# Swapping residues in an antibody against the molybdopterin synthase sulfur carrier subunit

The target is the molybdopterin synthase sulfur carrier subunit: MKTVTIRYFASIREALGTGSESLQTPAATVGALREQLMSRSDAAAQVLAASKAVRMALNQDICDADAVLSNGDEVAFFPPVTGG

The starting antibody Fv, numbered sequentially along each chain: VH: EVQLVQSGAEVKKPGESLKISCKGSGYTNGIIEDGWVRQMPGKGLEWMGIIFMGSGVPRYSPSFQGQVTISADKSISTAYLQWSSLKASDTAMYYCARWKLDFDDDEEHFYWGQGTLVTVSS VL: QSVLTQPPSVSGAPGQRVTISCTGSSSNIGADNDVHWYQQLPGTAPKLLIYGDNTRPSGVPDRFSGSKSGTSASLAITGLQSEDEADYYCQSFDDSLDEVVFGGGTKLTVL

A model of the two together, with the target as the first chain:
């Protein structure tokens, strides 16, 4: 188990009702974390769906789903920023 | 307040090189994405490309791929747009725009620079 | 040639309501991607007018409003004033092109 900080922006923040949270997770990658979040609610499943253009960042660097999570990491989920 | 300040107007001849800049003020905790937009005389806004300040990796619109170089210097919060060989058709106003995802307030912020007029003529 | 289609011009008299349309496709506005609106006053840089389809940033009067439906978005300006004379641009993101897309711009004339 590791503790990560998660940031949500734009329509994802609006749908989830929060801009951030701290989470203990067994997820090994950013993609696994995304799937875990999708399983928690219908709102998260919709806005984080694999069919959605969702950008991910690990410790303020743009990343893909294979990026490895470590304890204390900060992950951001946002729609394509230049389109909002 | 974050402000984008662009380098001054340029008058150049065809074939000359040029590098213009867009400097943001203040360091931020978050993600910064800087974009470049061309506006030819009397025309609309054209997307040129983007750079993520953290990674320094640019992405170009297909129309501008190979035509310009976008780069950044994170240590001074500055993005650059560069030509190796200007053409008369590069005469335009060039704007930078910044999208910032601020981790301190969990908000997104949008900024425009004042523009850099580039005139390329003999 | 713009991915998003706007009328080249619209006009209205002071106090009237005008709308500016922004028509996209299933790969941009129709994919429920956000629409942003920018105002460009003559001789100035663009400024953000509406973001996230319908949100006004601080300092933008409430007579400006945005909406989105299907593959189209609309900017509405009520109580039209002479200082509203400007070019207006919509902007979104296209999933198929994987890039930012702009409308061609609309010149608003206040008569």
């Amino acid at each position: 188990m590791k503790t990560v900080t998660i940031r949500y922006f734009a329509s994802i923040r609006e749908a989830l009702g929060t801009g951030s949270e701290s989470l203990q997770t067994p997820a090994a990658t950013v993609g696994a974390l995304r799937e875990q979040l999708m399983s928690r609610s219908d709102a998260a499943a919709q806005v984080l769906a694999a069919s959605k253009a969702v950008r991910m960042a690990l410790n303020q660097d743009i990343c893909d789903a294979d990026a490895v999570l470590s304890n204390g990491d900060e992950v951001a989920f946002f729609p394509p920023v230049t389109g909002g | 307040e974050v402000q984008l300040v662009q380098s001054g107007a340029e008058v150049k001849k065809p074939g000359e090189s040029l590098k213009i800049s867009c400097k943001g003020s203040g360091y931020t905790n978050g993600i910064i994405e800087d974009g470049w937009v061309r506006q030819m005389p009397g025309k609309g806004l054209e997307w040129m490309g983007i750079i993520f300040m953290g990674s320094g990796v640019p992405r170009y619109s297909p129309s501008f791929q190979g035509q310009v170089t976008i780069s950044a210097d994170k240590s001074i919060s500055t993005a650059y747009l560069q030509w190796s060989s200007l053409k008369a058709s590069d005469t335009a106003m060039y704007y930078c725009a910044r999208w910032k995802l601020d981790f301190d307030d969990d908000e997104e912020h949008f900024y425009w620079g004042q523009g850099t007029l580039v005139t390329v003529s003999s | 040639q713009s991915v998003l289609t706007q009328p080249p011009s619209v006009s209205g008299a002071p106090g009237q309501r005008v709308t500016i349309s922004c028509t996209g496709s299933s790969s941009n506005i129709g994919a429920d991607n956000d629409v942003h609106w920018y105002q460009q006053l003559p001789g100035t840089a663009p400024k953000l007018l509406i973001y996230g389809d319908n949100t006004r940033p601080s300092g933008v009067p409430d007579r400006f409003s945005g909406s989105k439906s299907g593959t189209s978005a609309s900017l509405a300006i009520t109580g039209l004033q002479s200082e509203d004379e400007a070019d207006y641009y919509c902007q979104s993101f296209d999933d198929s092109l994987d890039e930012v897309v702009f409308g061609g711009g609309t010149k608003l004339t206040v008569l």

All structures and binding outcomes here are computed, and none is measured.

## Step 1: heavy-chain I31->V + F103->K + light-chain D32->L + F93->R

What follows when these loop swaps come together?

Predicted affinity falls. The variant cannot be placed reliably, so its contacts are unknown. Originally, heavy-chain I31 meets target A57, Q60 and F78, heavy-chain F103 lies across a patch around target R7 and F9, and light-chain F93 touches target P80. Replacing these rings with charges may be costly.

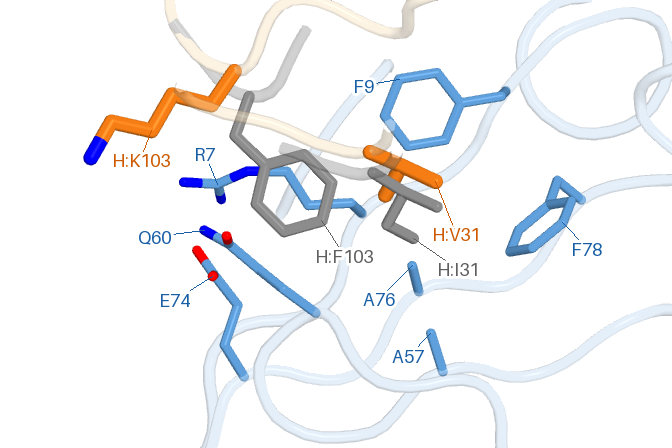
Heavy-chain F103->K + I31->V overlaid on the earlier pose near target R7, F9 and F78, with old side chains gray, new ones orange and target residues blue. In every panel, a dashed line is a polar contact in that particular model; the description keeps to bonds found in a majority of the models.

## Step 2: heavy-chain I50->L

Does moving a side-chain branch in CDR-H2 matter?

Predicted affinity holds about level, and the start remains the working design. Leucine loses isoleucine's contact with target T82, which therefore seems dispensable.

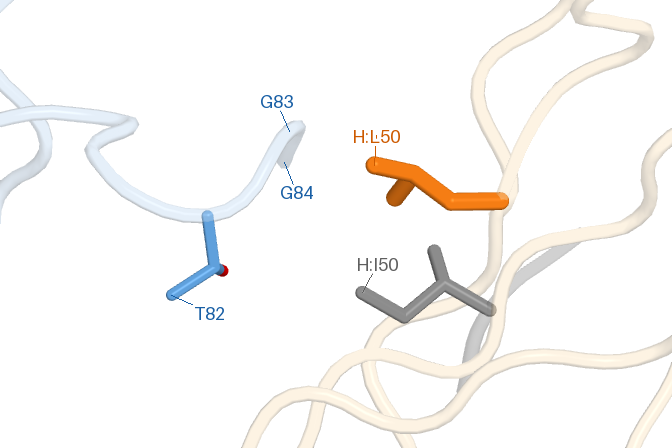
Heavy-chain I50->L beside target T82, G83 and G84.

## Step 3: heavy-chain G54->N + W99->H

What comes of an amide in CDR-H2 and a smaller ring in CDR-H3?

Predicted affinity rises, and both swaps enter the working design. Where glycine only grazes target D61, asparagine hydrogen-bonds to the backbone of target Q60. Histidine keeps tryptophan's contact with target V81 but not T82. The new bond may explain the gain, though neither swap is tested alone here.

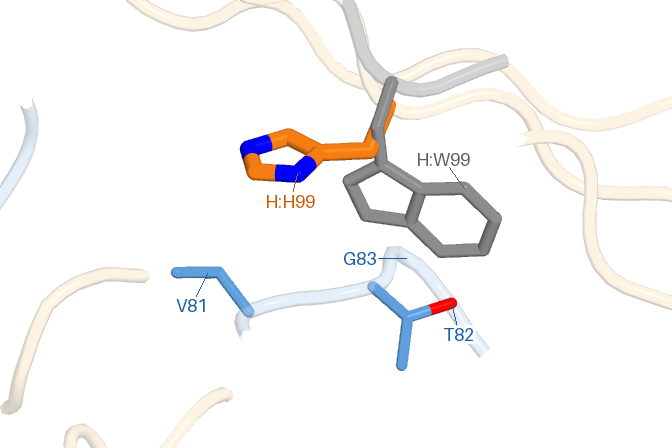
Heavy-chain W99->H near target V81, T82 and G83.

## Step 4: heavy-chain F103->L

How does leucine compare with phenylalanine in CDR-H3?

The variant is less likely to bind, by the model. Leucine keeps the backbone hydrogen bond to target R7 and still touches R7, F9 and Q60, but misses E74. Heavy-chain E107 also loses its salt bridge to target R13. A broad ring probably covers this patch better.

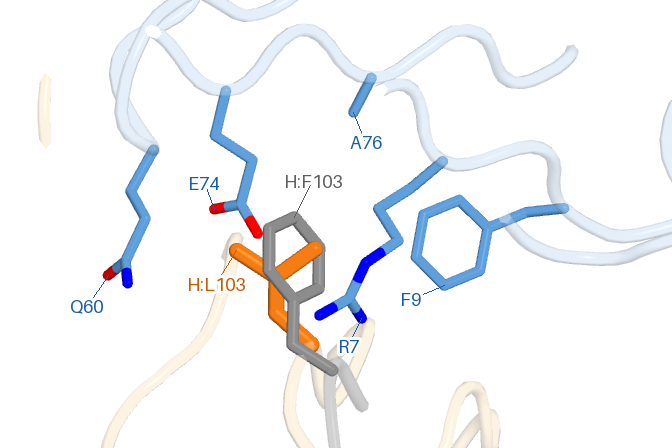
Heavy-chain F103->L with target R7, F9, Q60 and E74.

## Step 5: heavy-chain V57->E + H99->E + L101->I + light-chain F93->Y

What do two acids and two conservative loop swaps do?

Predicted affinity decreases. Heavy-chain E99 only skims target V81, which histidine rests against, and heavy-chain 57 makes no lasting contact either way. The isoleucine retains contact with target F9 and F78, and the tyrosine with target A53 and P80. A charge beside nonpolar V81 is one plausible cause.

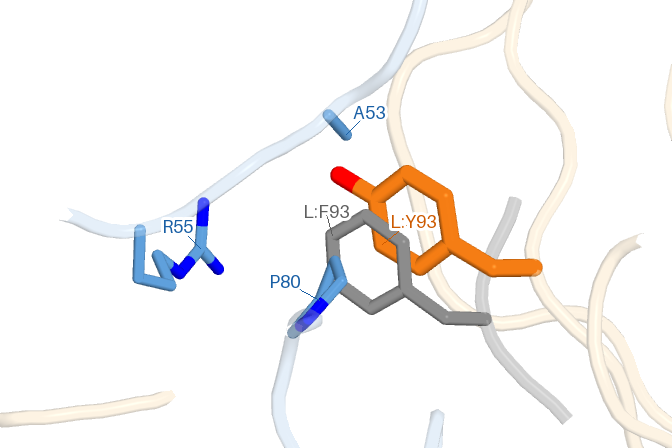
Light-chain F93->Y near target A53, R55 and P80.

## Step 6: heavy-chain F103->D + E107->F + light-chain N33->T + D95->Y

What if acids and rings are redistributed in the CDR3 loops, with threonine in CDR-L1?

Predicted affinity falls sharply. Heavy-chain D103 hydrogen-bonds to target Q60, but gives up the ring's packing and sits near negatively charged target E74. Heavy-chain F107 touches target R13 without the former salt bridge. Light-chain T33 loses a hydrogen bond to target K52, while light-chain Y95 settles against target A53. Lost packing and charge repulsion may both contribute.

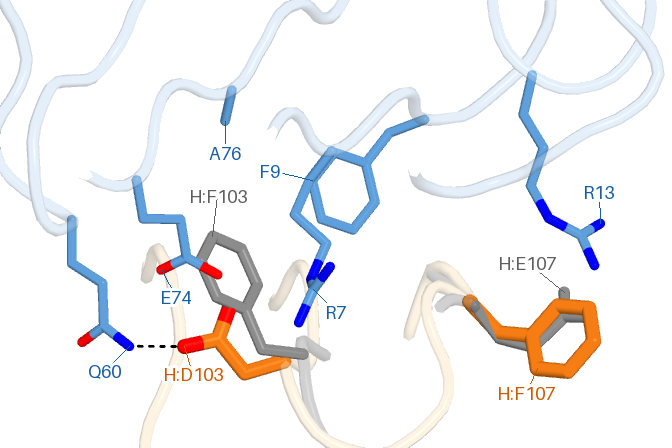
Heavy-chain F103->D + E107->F with target R7, F9, R13 and E74.

## Step 7: heavy-chain G30->I

How does a branched side chain fare in place of this CDR-H1 glycine?

By the model, binding becomes less likely. Glycine's backbone hydrogen bond to target Q60 gives way to a glancing contact, and light-chain D98 loses its salt bridge to target R55. Isoleucine may be too bulky here.

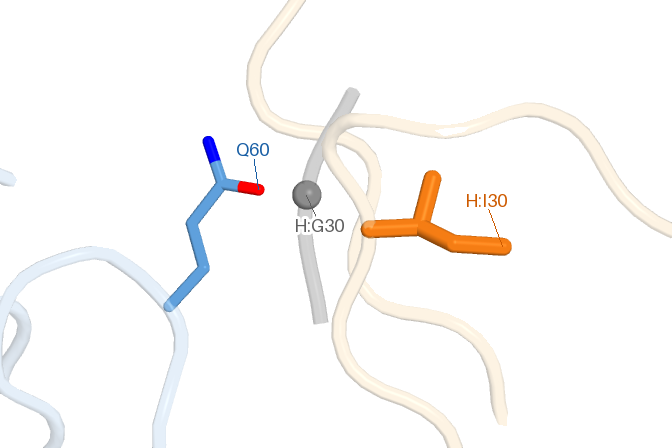
Heavy-chain G30->I beside target Q60.

## Step 8: heavy-chain F52->Y

What does a hydroxyl on this CDR-H2 ring change?

Predicted affinity increases, and tyrosine is kept. Both rings lie against target I62, so the contacts do not explain the gain.

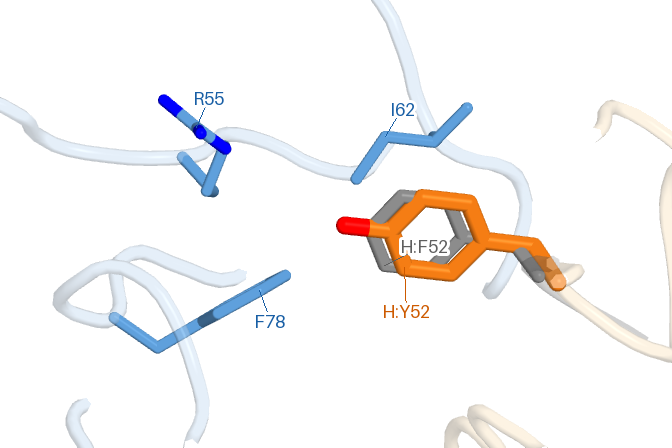
Heavy-chain F52->Y near target R55, I62 and F78.

## Step 9: heavy-chain I31->L + E33->V + Y52->K

What happens with two aliphatic swaps in CDR-H1 and lysine in CDR-H2?

Predicted affinity decreases steeply. Leucine keeps target F78 but loses A57 and Q60, and valine loses glutamate's contact with target V81. Lysine still reaches target I62, though a charged, flexible chain probably suits that nonpolar residue less than a ring does. No single swap can be blamed.

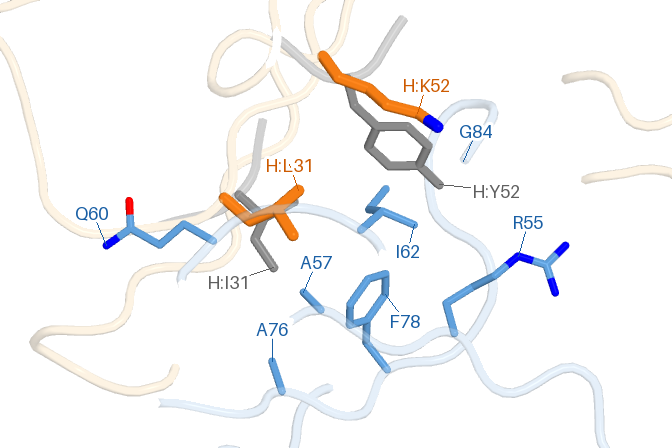
Heavy-chain I31->L + Y52->K with target A57, Q60, I62 and F78.

## Step 10: heavy-chain G30->Y

How does an aromatic residue fare at this CDR-H1 position?

Predicted affinity falls. The backbone hydrogen bond to target Q60 disappears, and neighbouring heavy-chain I31 loses target A57. Tyrosine scarcely meets Q60, so its bulk may burden the loop for little return.

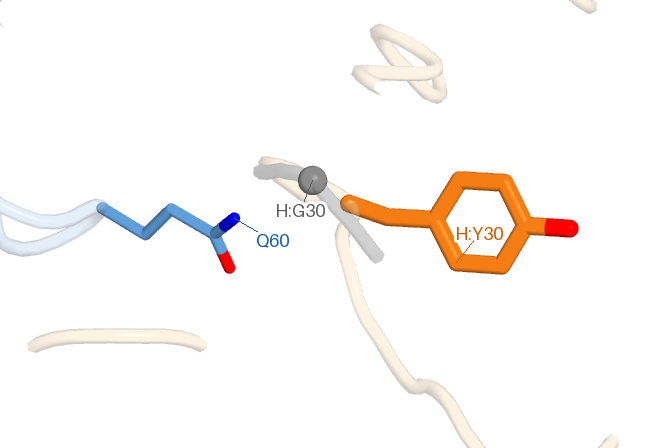
Heavy-chain G30->Y beside target Q60.

## Step 11: heavy-chain F103->A

What if this CDR-H3 side chain becomes a methyl group?

The variant is far less likely to bind, by the model. Alanine touches target R7 but loses F9, Q60, E74 and the backbone hydrogen bond to R7. Nearby salt bridges also rearrange. This lone swap points to the ring as an anchor.

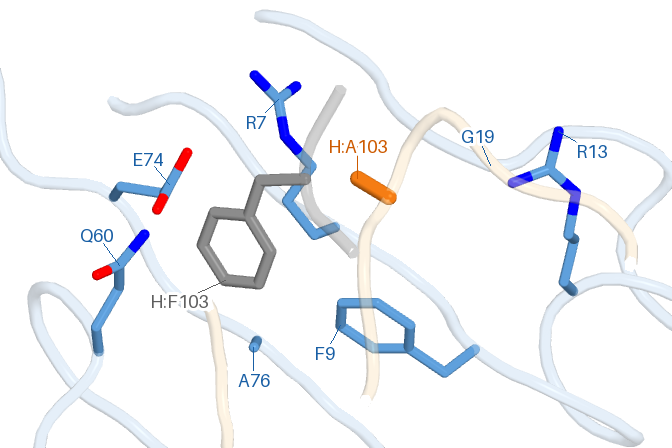
Heavy-chain F103->A with target R7, F9, Q60 and E74.

## Step 12: heavy-chain G30->S

What does serine do in place of the CDR-H1 glycine?

Predicted affinity rises, and serine joins the working design. The contacts do not show why: as with tyrosine, the bond to target Q60 goes and heavy-chain I31 loses target A57. Size, more than that bond, thus seems to separate the variants here.

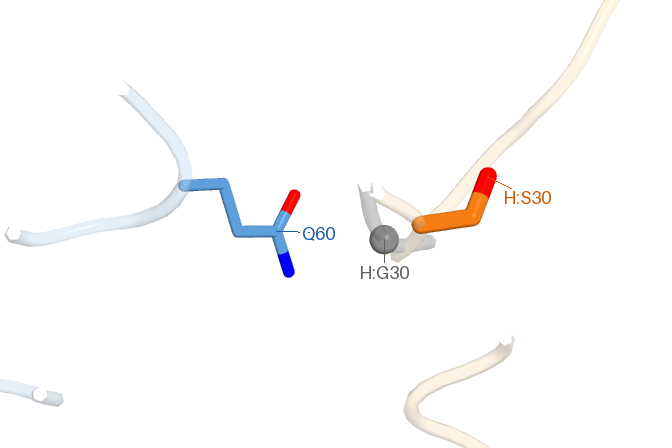
Heavy-chain G30->S beside target Q60.

## Step 13: light-chain F93->V + E99->A + V100->A

What comes of smaller side chains in CDR-L3?

Binding becomes more likely, by the model, and all three swaps carry forward. Light-chain V93 keeps target P80 but releases A53, and light-chain A99 brushes the target where glutamate has no lasting contact. Light-chain 100 extends its contact from target T82 to V81 and G83, while heavy-chain E33 gains a hydrogen bond to the T82 backbone. Together, the swaps may make room for the target's C-terminal tail.

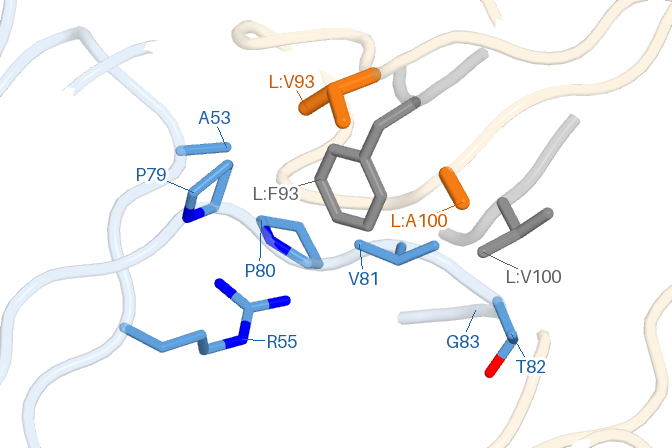
Light-chain F93->V + V100->A near target P80, V81, T82 and G83.

## Step 14: heavy-chain S30->A + S55->N + P58->T + E107->G

How does the design respond to swaps in every heavy-chain CDR?

Predicted affinity increases, giving a new working design. Serine 55 touches target D61, whereas asparagine also reaches I62 and hydrogen-bonds to its backbone. Alanine lacks the backbone bond to target Q60 that serine 30 has regained by now, glycine forfeits the salt bridge to target R13, and heavy-chain 58 still makes no lasting contact. The new bond may outweigh these losses, but its share is not isolated.

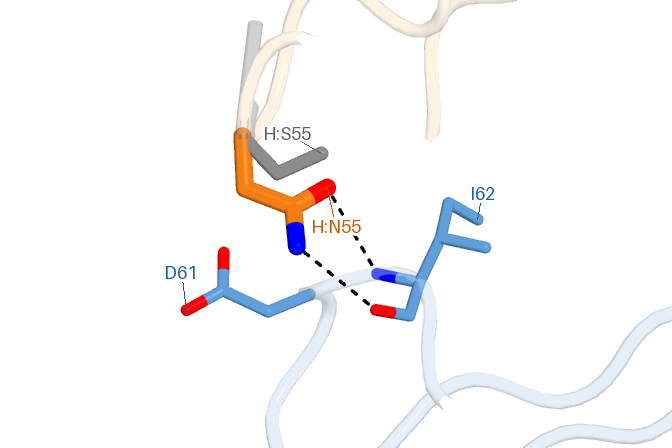
Heavy-chain S55->N beside target D61 and I62.

## Step 15: heavy-chain H99->W

What happens when tryptophan returns to CDR-H3?

Predicted affinity is essentially unchanged, so histidine stays. Tryptophan spreads beyond target V81 to A10, F78, P79, P80 and T82, but heavy-chain E33 loses its hydrogen bond to the V81 backbone. The effects may cancel.

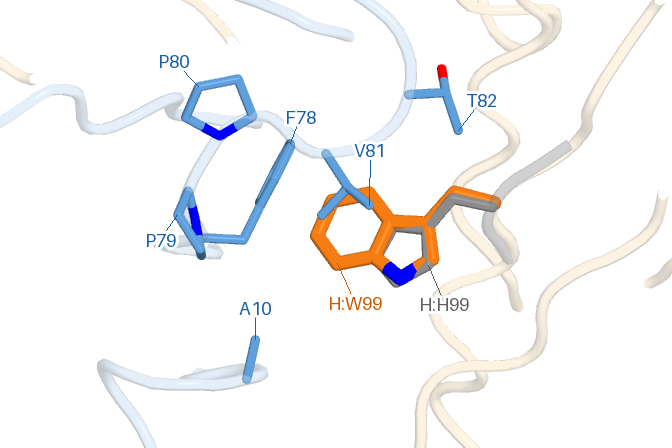
Heavy-chain H99->W with target A10 and F78 through T82.

## Step 16: heavy-chain D34->K + L101->I + light-chain A100->W

What follows a charge reversal in CDR-H1, an isomer in CDR-H3 and a ring in CDR-L3?

Predicted affinity decreases. Lysine loses aspartate's faint contact with target T82, and isoleucine preserves those with target F9 and F78. Tryptophan presses against target V81 and T82, where alanine now only skims the tail. The pose shifts and heavy-chain E33 loses its bonds to T82, perhaps through crowding.

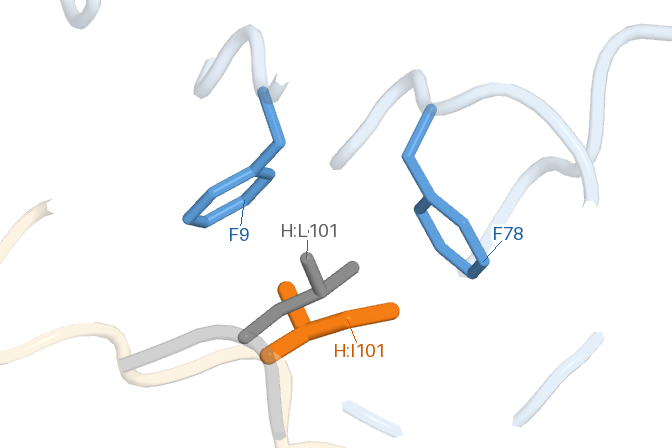
Heavy-chain L101->I beside target F9 and F78.

## Step 17: heavy-chain D34->I + H99->W + K100->V + H109->Y

What if CDR-H1 and CDR-H3 become more hydrophobic?

Predicted affinity hardly moves, and the swaps are not kept. Tryptophan adds target P79 and P80, while the other new residues remain marginal or out of contact. Heavy-chain E108 gains a salt bridge to target R13, but heavy-chain E33 again loses its bond to target V81, possibly an even trade.

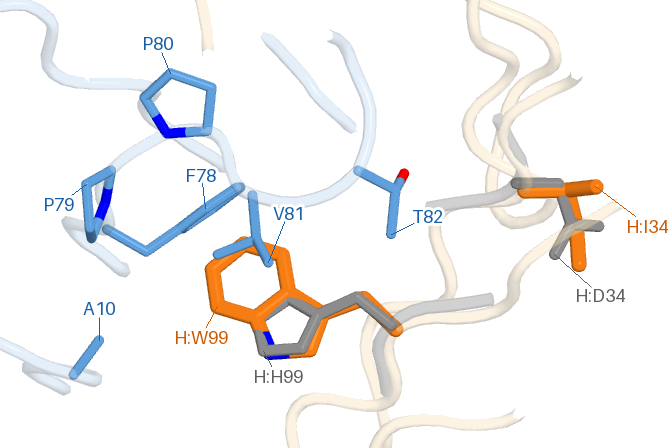
Heavy-chain H99->W + D34->I near target P79, P80, V81 and T82.

## Step 18: heavy-chain I31->M + N54->F + F103->L + light-chain A100->R

How do nonpolar heavy-chain loop swaps combine with arginine in CDR-L3?

By the model, binding becomes far less likely. No dependable pose emerges, so any cause is tentative. The swaps remove the amide that meets target Q60 and the ring over target F9, alter a contact with target F78, and put a long, charged residue near the tail's site.

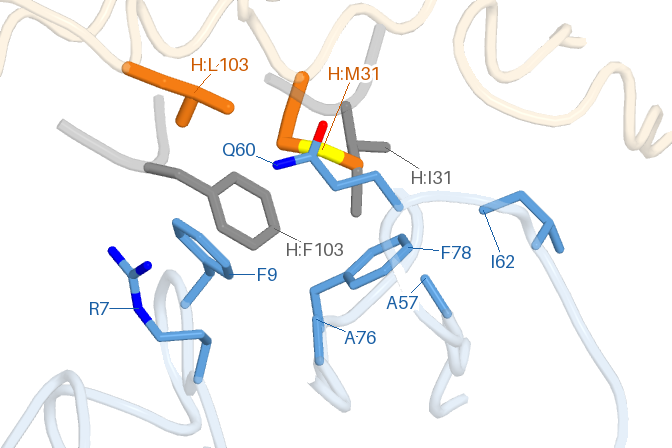
Heavy-chain F103->L + I31->M overlaid on the earlier pose near target R7, F9, Q60 and F78.

## The resulting design

The best design comes from step 14, with predicted affinity far above the start. It carries heavy-chain G30->A + F52->Y + G54->N + S55->N + P58->T + W99->H + E107->G and light-chain F93->V + E99->A + V100->A.

Its sequence is: VH: EVQLVQSGAEVKKPGESLKISCKGSGYTNAIIEDGWVRQMPGKGLEWMGIIYMNNGVTRYSPSFQGQVTISADKSISTAYLQWSSLKASDTAMYYCARHKLDFDDDGEHFYWGQGTLVTVSS VL: QSVLTQPPSVSGAPGQRVTISCTGSSSNIGADNDVHWYQQLPGTAPKLLIYGDNTRPSGVPDRFSGSKSGTSASLAITGLQSEDEADYYCQSVDDSLDAAVFGGGTKLTVL

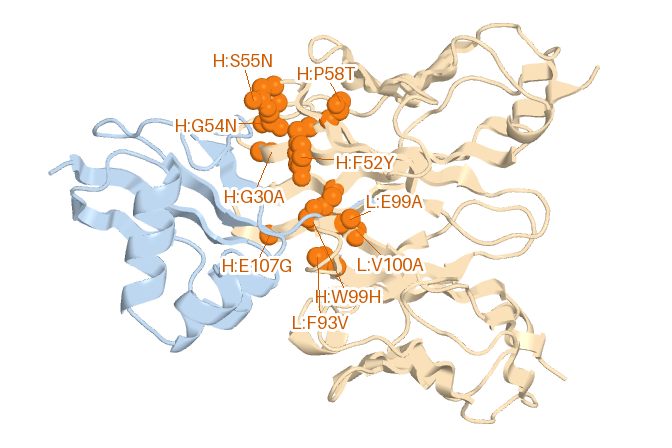
The whole final complex, with the target pale blue, the binder pale orange and side chains that differ from the start as orange spheres.

## What this target wants

On the target's strands, the predictions favor an aromatic ring at heavy-chain 103 over target R7 and F9, with nonpolar heavy-chain I31 and L101 against target F78. Along target Q60 to I62, they favor tyrosine at heavy-chain 52 and, on evidence from combined swaps, asparagines at 54 and 55 that hydrogen-bond to the target backbone.

Around the target's tail, they favor small residues at light-chain 93, 99 and 100 as a group, with heavy-chain E33 supplying hydrogen bonds. Histidine and tryptophan serve about equally at heavy-chain 99. Acids at heavy-chain 106 and light-chain 95 and 98 pair with target R7, K52 and R55, respectively, though none is tested alone.

The predictions argue against shrinking heavy-chain F103 or placing bulk at heavy-chain 30, where a small residue fares best. Less directly, they disfavor charges at heavy-chain 52, 99 and 103, and large residues at light-chain 100.